User: The target is DNA endonuclease V from an unclassified Kanaloavirus. Its site mixes exposed hydrophobic side chains with charges of both signs, so a binder has to cover greasy surface while accommodating polar neighbors.

The target sequence is MDYKVIDNFLPEYIFPEVQETIVWNPEFPWYISPAVARQPGEDGDDGNWNWYASHTFYDMNRPSSPFWEIIDRYFLETFCKEDMCRSFIRAKANFYANKGDDLIEHPQHMDYGFQHTAAVFSLNTCDGFTRLADGTKIDSVANRIVFFDGSSQHNSTTCTNQKGRFNINFNFL

The starting minibinder, 76 residues long, is SEEEEKEETKEIIRELKEALQEMNDAIEEDPDNLQEALDEIAEYMEEYKDIPEIQIVLKAYAEILKMYAEEVKAAQ

A model of the two together, with the target as the first chain:
């Protein structure tokens, strides 16, 4: 399974601005979703409600958030300059709350069925991770990004050693 | 040259992305416009049949259009 990890992806004087805007800004809106990667018949009401919060910056070929500029300026410009991105698909921030002493590993999924690049940018360091199709774990480290095949199975987790896990998911061609 | 072909491909994809945005707008108004959008994608696929990079993009766009039409229909 091909993947690429880059630590310290944003310059050290830029990363705190991104983190502050998304993680610590009380005006940054989060939208509650009842389940991560839920499939029919996988969940019941037996205590496995895998809720999380998200914020979509870009979807359906257009910006969808007043906070889009931070993504455009600090991520999309870099992806395009490096000839990594031919066509941008989606950018979405995720928040997975710490739900107690047990780390919850969410169901595997693919972002889209067609071949494309996915990226996960970690906004904080925690014991949560992204698991790839071959079982590889990419730990959440602040200012780390991982690029991988978005049409492959992968999954997120919660964390147990922070109040929550924050990241940004990108998809592009 | 190879560089000239690469720049031409980038410009074509830019134009196709603009077309995709117009198709999304039409589907937002009426999800039954999906078929016309898919027909247009098929025409682009034939026009650029010899450029594999563009075929990859157009196949993805067709899937995105289908997903969007389902999303709009579900919201009605």
């Amino acid at each position: 399974m091909d993947y690429k990890v880059i630590d310290n992806f944003l310059p050290e004087y830029i990363f705190p601005e991104v983190q502050e805007t998304i993680v610590w800004n009380p005006e940054f809106p989060w939208y509650i979703s009842p389940a991560v990667a839920r499939q029919p018949g996988e969940d019941g009401d037996d205590g496995n409600w895998n809720w999380y919060a998200s914020h979509t910056f870009y979807d359906m070929n257009r910006p969808s958030s007043p906070f889009w500029e931070i993504i455009d300026r600090y991520f999309l410009e870099t992806f395009c300059k490096e000839d990594m991105c031919r066509s941008f698909i989606r950018a979405k921030a995720n928040f997975y709350a710490n739900k107690g002493d047990d780390l919850i590993e969410h169901p595997q999924h693919m972002d889209y069925g067609f071949q494309h690049t996915a990226a996960v940018f970690s906004l904080n360091t925690c014991d949560g991770f992204t698991r790839l199709a071959d079982g590889t774990k990419i730990d959440s480290v602040a200012n780390r990004i991982v690029f991988f095949d978005g049409s492959s199975q992968h999954n997120s987790t919660t964390c147990t050693n922070q109040k929550g896990r924050f990241n940004i998911n990108f998809n592009f061609l | 040259s190879e560089e000239e072909e690469k720049e031409e491909t980038k410009e074509i994809i830019r134009e196709l992305k603009e077309a995709l945005q117009e198709m999304n707008d039409a589907i937002e108004e009426d999800p039954d416009n999906l078929q016309e959008a898919l027909d247009e994608i098929a025409e682009y696929m034939e026009e650029y049949k010899d450029i594999p990079e563009i075929q990859i993009v157009l196949k993805a766009y067709a899937e995105i259009l289908k997903m969007y039409a389902e999303e709009v229909k579900a919201a009605q």

How do they meet?

Reply: All structures and binding outcomes here are computed, not measured. On binder helix 1, K6 and K10 pair with target D83, while K17, L20, N24 and D25 meet the target stretch from Y58 to R62. Helix 3 lies across target M60, R86, S87, I89, Y112, F114 and L173. Each trial modifies the best design so far, the template, and is compared with it.

User: Is the replacement I64R in helix 3 enhancing, neutral or detrimental for affinity?

Reply: I64R is predicted to be detrimental. The isoleucine rests against target I89 and F114. Arginine trades these for a salt bridge with target D59 and contact with M60 and Y112. The charge pair probably cannot repay the lost hydrophobic fit, and the template keeps I64.

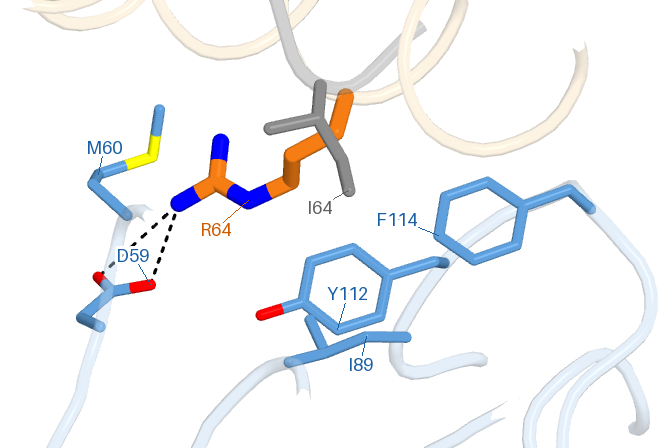
I64R near target D59, M60, I89, Y112 and F114, with the old side chain gray, the new one orange and target residues blue. Dashes in these pictures mark polar contacts in a single prediction; the text counts only contacts that most of the models share.

User: Is I56Q tolerated without loss of affinity?

Reply: Yes, and predicted affinity even improves. Neither side chain at this helix 3 position holds a lasting contact with the target, so the contacts do not explain the gain. Q56 enters the template.

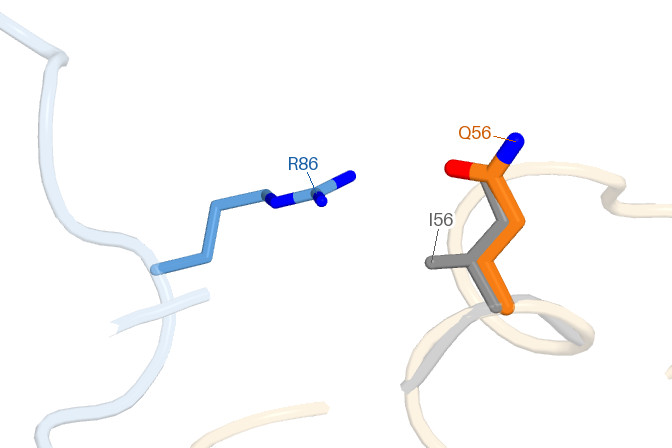
I56Q beside target R86.

User: Do A26E and E71R together make the binder stickier?

Reply: No, it is modelled as about equally sticky. Position 26 in helix 1 engages the target neither before nor after. In helix 3, E71 only grazes target M60, whereas arginine lies against it and pairs with target D59. Binder Q56 also gains a hydrogen bond to target R86. These additions bring no net benefit, and neither replacement is kept.

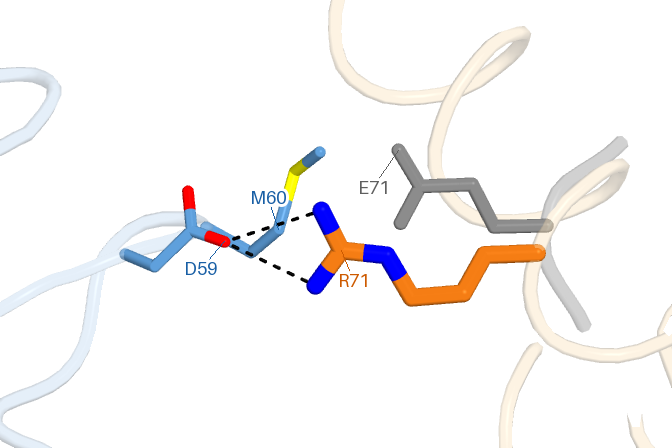
E71R with target D59 and M60.

User: How would you classify E8R?

Reply: Neutral, by prediction. This reverses a charge on helix 1, but neither residue has a stable partner on the target. The template stays as it is.

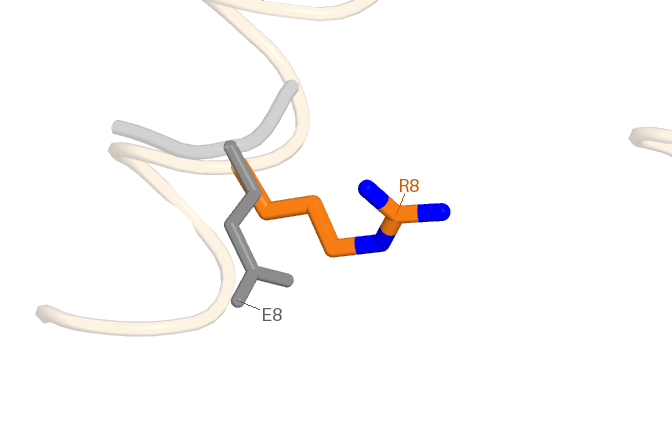
E8R, with no target residue near enough to draw.

User: Can the binder take N24L and Y68F without losing affinity?

Reply: Yes, and computed affinity rises. In helix 1, N24 hydrogen-bonds to the backbone of target M60, while leucine instead nestles against M60 and N61. In helix 3, phenylalanine keeps the tyrosine's contact with target M60 without the hydroxyl. Binder Q56 also gains a hydrogen bond to the backbone of target Q115. A less polar surrounding plausibly suits the methionine, though neither replacement can be credited alone. Both are carried forward.

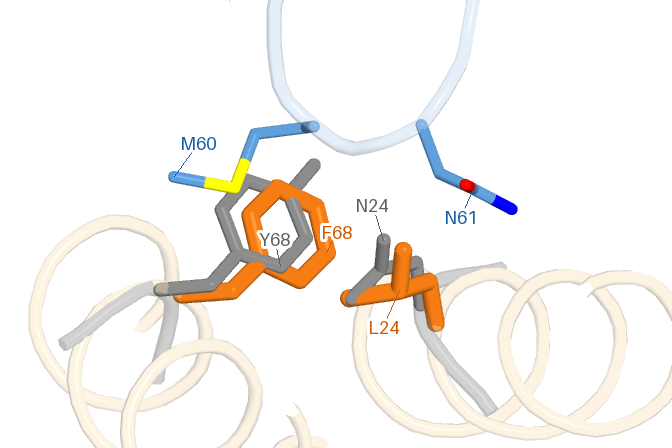
N24L and Y68F with target M60 and N61.

User: Does E28K with Y61W make it stickier?

Reply: No, it is predicted to be far less sticky. E28 in helix 1 forms a salt bridge with target R62, which lysine cannot replace. In helix 3, tryptophan retains the hydrogen bond from Y61 to target S87 but loses the close packing there. Binder K17 also loses hydrogen bonds to target Y58 and the F88 backbone. Either replacement could be responsible, and both are dropped.

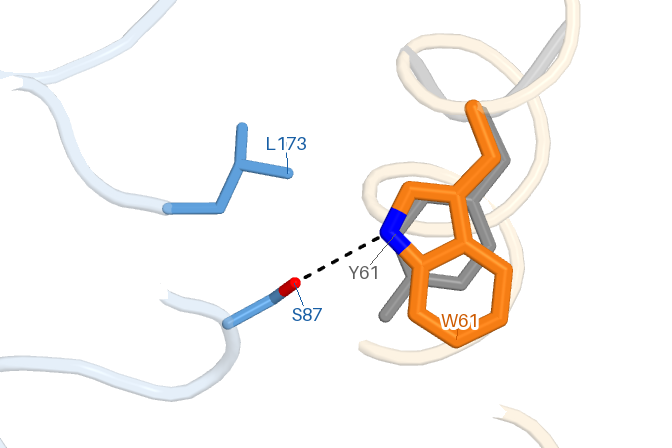
Y61W with target S87 and L173.

User: Is K17Q enhancing, neutral or detrimental?

Reply: Neutral in the prediction. The helix 1 lysine leans on target N61 and hydrogen-bonds to Y58, N61 and the F88 backbone. Glutamine keeps only the hydrogen bonds to N61. The others may be worth little, since exposed polar groups can bond to water instead. K17 stays.

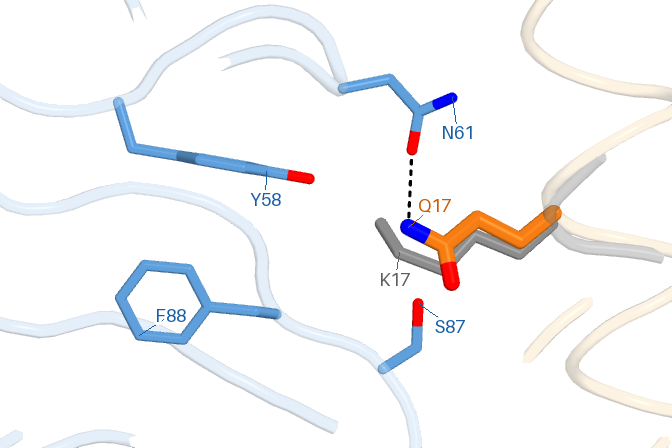
K17Q among target Y58, N61, S87 and F88.

User: Are L20M and A60Y tolerated together?

Reply: No, predicted affinity falls sharply. L20 in helix 1 touches target N61, and A60 in helix 3 sits against target F114 and L173. The altered binder cannot be placed reliably, so its contacts are unknown. Tyrosine may be too bulky for the alanine's space, but the methionine's effect is not separated. Neither is kept.

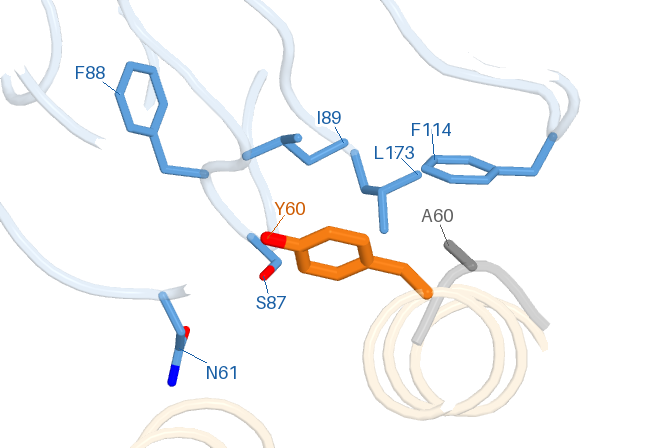
A60Y with target residues including I89, F114 and L173.

User: Do E8R, K17E and E71R together make the binder stickier?

Reply: Yes, it is predicted to be stickier. R8 still has no lasting target contact. E17 hydrogen-bonds to target N61 and S87, giving up the lysine's bonds to Y58 and F88. R71 again pairs with target D59 and covers M60, which the glutamate only brushed. Binder Q21 and L24 also pick up contacts with target R62. The gain belongs to the combination, and all three join the template.

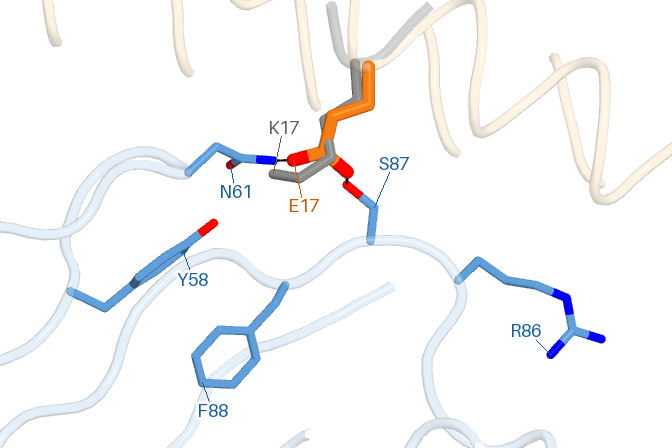
K17E among target Y58, N61, R86, S87 and F88.

User: How does M67F affect affinity?

Reply: It is computed to be strongly detrimental. Both side chains reach from helix 3 to target M60 and Y112. Elsewhere, binder L24 gains contact with target M60, but hydrogen bonds from binder Q21 to target R62 and from binder Q56 to target Q115 disappear. These changes hardly explain so large a loss, though a rigid ring may fit less well than flexible methionine. M67 stays.

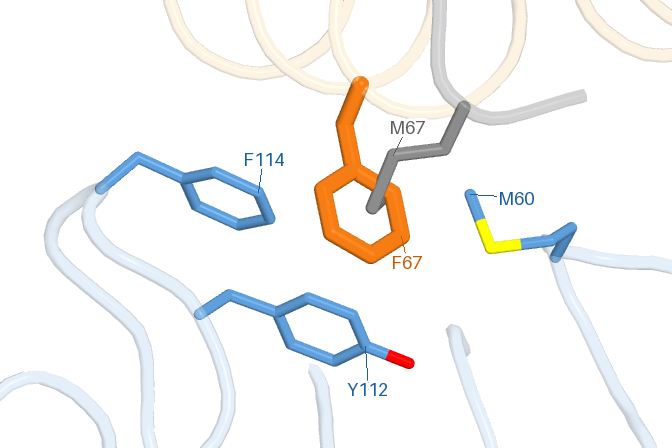
M67F with target M60, Y112 and F114.

User: Are the reversions L24N, F68Y and R71E tolerated?

Reply: No, predicted affinity is lost. Position 24 exchanges contact with target R62 for a hydrogen bond to the M60 backbone, and Y68 still meets target M60. E71 loses the salt bridge to target D59 and most contact with M60. Binder K6 also parts from target D83. The lost charge pairs may contribute, and the template is unchanged.

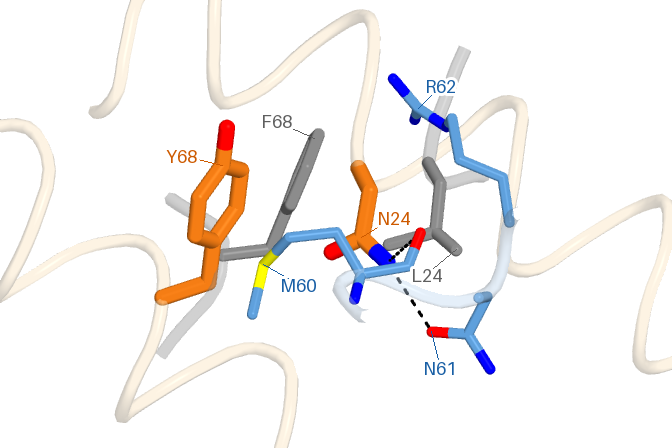
L24N and F68Y with target M60, N61 and R62.

User: Does R71E alone make it stickier?

Reply: No, it is modelled as less sticky. Arginine pairs with target D59 and lies against M60, whereas glutamate puts a negative charge beside that aspartate. Hydrogen bonds to target R62 and Q115 also go. This single replacement supports a role for R71 in this template, probably through charge complementarity, although it brought no net gain alongside A26E. R71 stays.

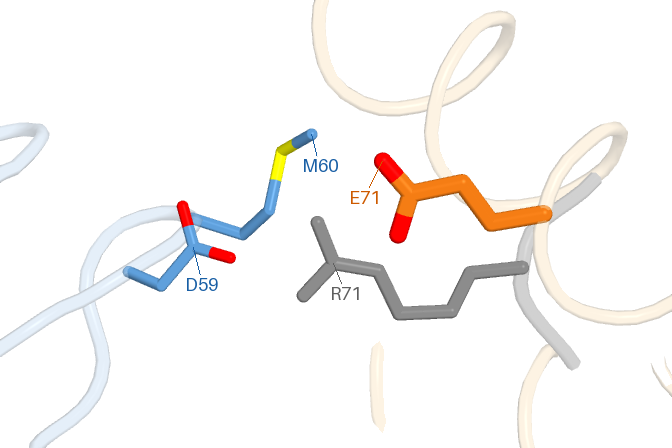
R71E with target D59 and M60.

User: How would you classify E17R with M67D?

Reply: Detrimental, by prediction. R17 hydrogen-bonds to target Y58 in place of N61 and S87. D67 scarcely reaches target M60 and loses the methionine's contact with Y112, while binder Q21 and L24 lose contacts with target R62. A short, charged side chain probably suits the hydrophobic patch poorly, but R17 may share the blame. Neither is kept.

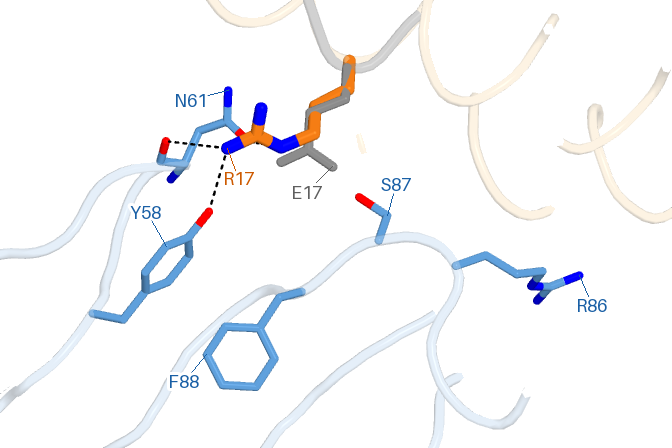
E17R among target Y58, N61, R86, S87 and F88.

User: Is Y61W tolerated by itself?

Reply: Yes, with predicted affinity about unchanged. Tryptophan keeps the hydrogen bond and packing with target S87, though contact with target L173 and the bond from binder Q56 to target Q115 are lost. This points toward E28K as the source of the earlier large loss, with some doubt because the template has since changed. Y61 stays.

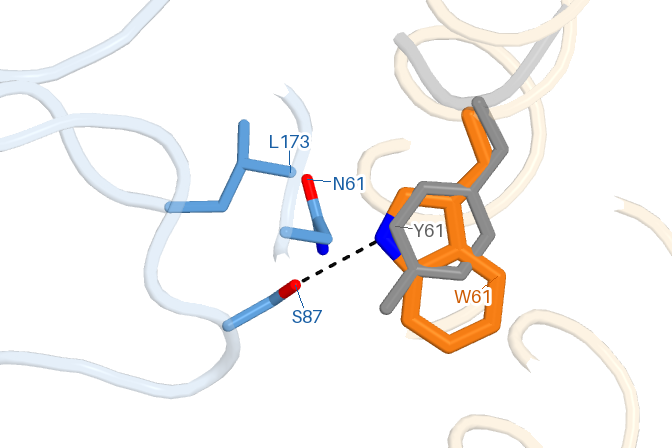
Y61W with target N61, S87 and L173.

User: Do Q56T, E63L and R71S make the binder stickier?

Reply: No, it is expected to be much less sticky. All three lie in helix 3. Threonine loses the glutamine's bond to the target Q115 backbone, leucine meets target F114 as glutamate did, and serine loses the arginine's contacts with target D59 and M60. Binder F68 also comes away from M60. The shorter side chains at 56 and 71 probably lack reach, but the individual costs are unresolved. All are dropped.

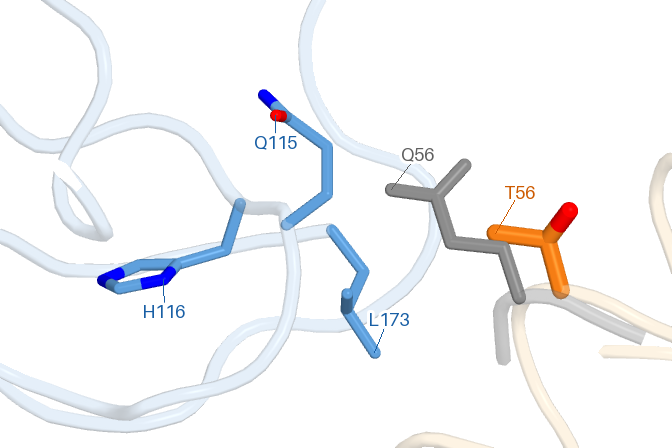
Q56T with target Q115, H116 and L173.

User: Is E17K with F68M enhancing, neutral or detrimental?

Reply: Neutral, as computed. Lysine regains its bonds to target Y58 and the F88 backbone, keeps N61 and gives up S87. Methionine lies against target M60 as phenylalanine did. Binder Q21 and L24 trade contacts with target R62 for others around N61. The two arrangements seem comparable, and the template is retained.

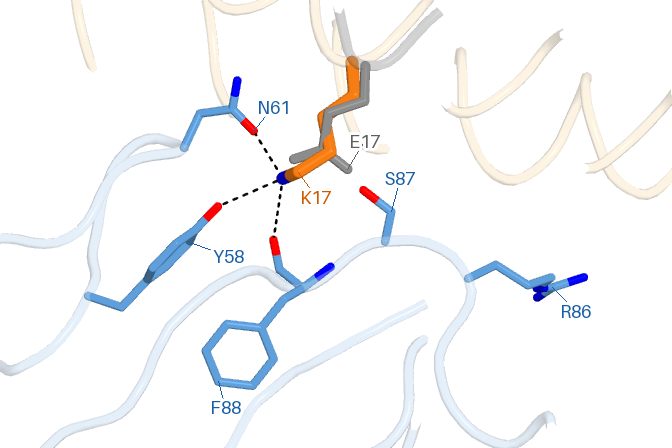
E17K among target Y58, N61, R86, S87 and F88.

User: Which design is best overall?

Reply: The one carrying E8R, K17E, N24L, I56Q, Y68F and E71R. It has a confidently modelled interface and is predicted to bind far better than the start.

Its sequence is SEEEEKERTKEIIRELEEALQEMLDAIEEDPDNLQEALDEIAEYMEEYKDIPEIQQVLKAYAEILKMFAERVKAAQ

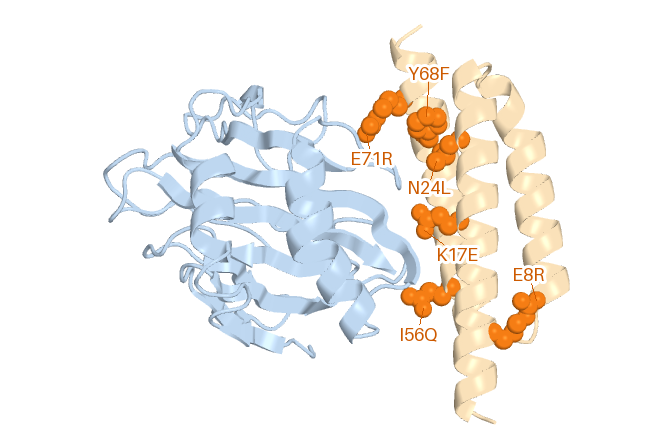
The final complex, with the target pale blue, the binder pale orange and side chains that differ from the start as orange spheres.

User: What does this target want from a binder?

Reply: The predictions favor a closely fitted hydrophobic face on helix 3: small A60 against target F114 and L173, I64 against target M60, I89 and F114, and flexible M67 against target M60 and Y112. Nonpolar residues at binder positions 24 and 68 are favored as a pair.

Around that face, they favor complementary charges: R71 for target D59, D25 and E28 for target R62, K6 and K10 for target D83, and E53 for target R86. Of these, only R71 is tested alone. Glutamine is preferred to isoleucine at binder position 56, while 8, 17 and 61 allow some variety.

The predictions argue against arginine at binder position 64, phenylalanine at 67 and glutamate at 71. From combined replacements only, they also caution against bulk at 60, lysine at 28, aspartate at 67 and short side chains at 56 and 71.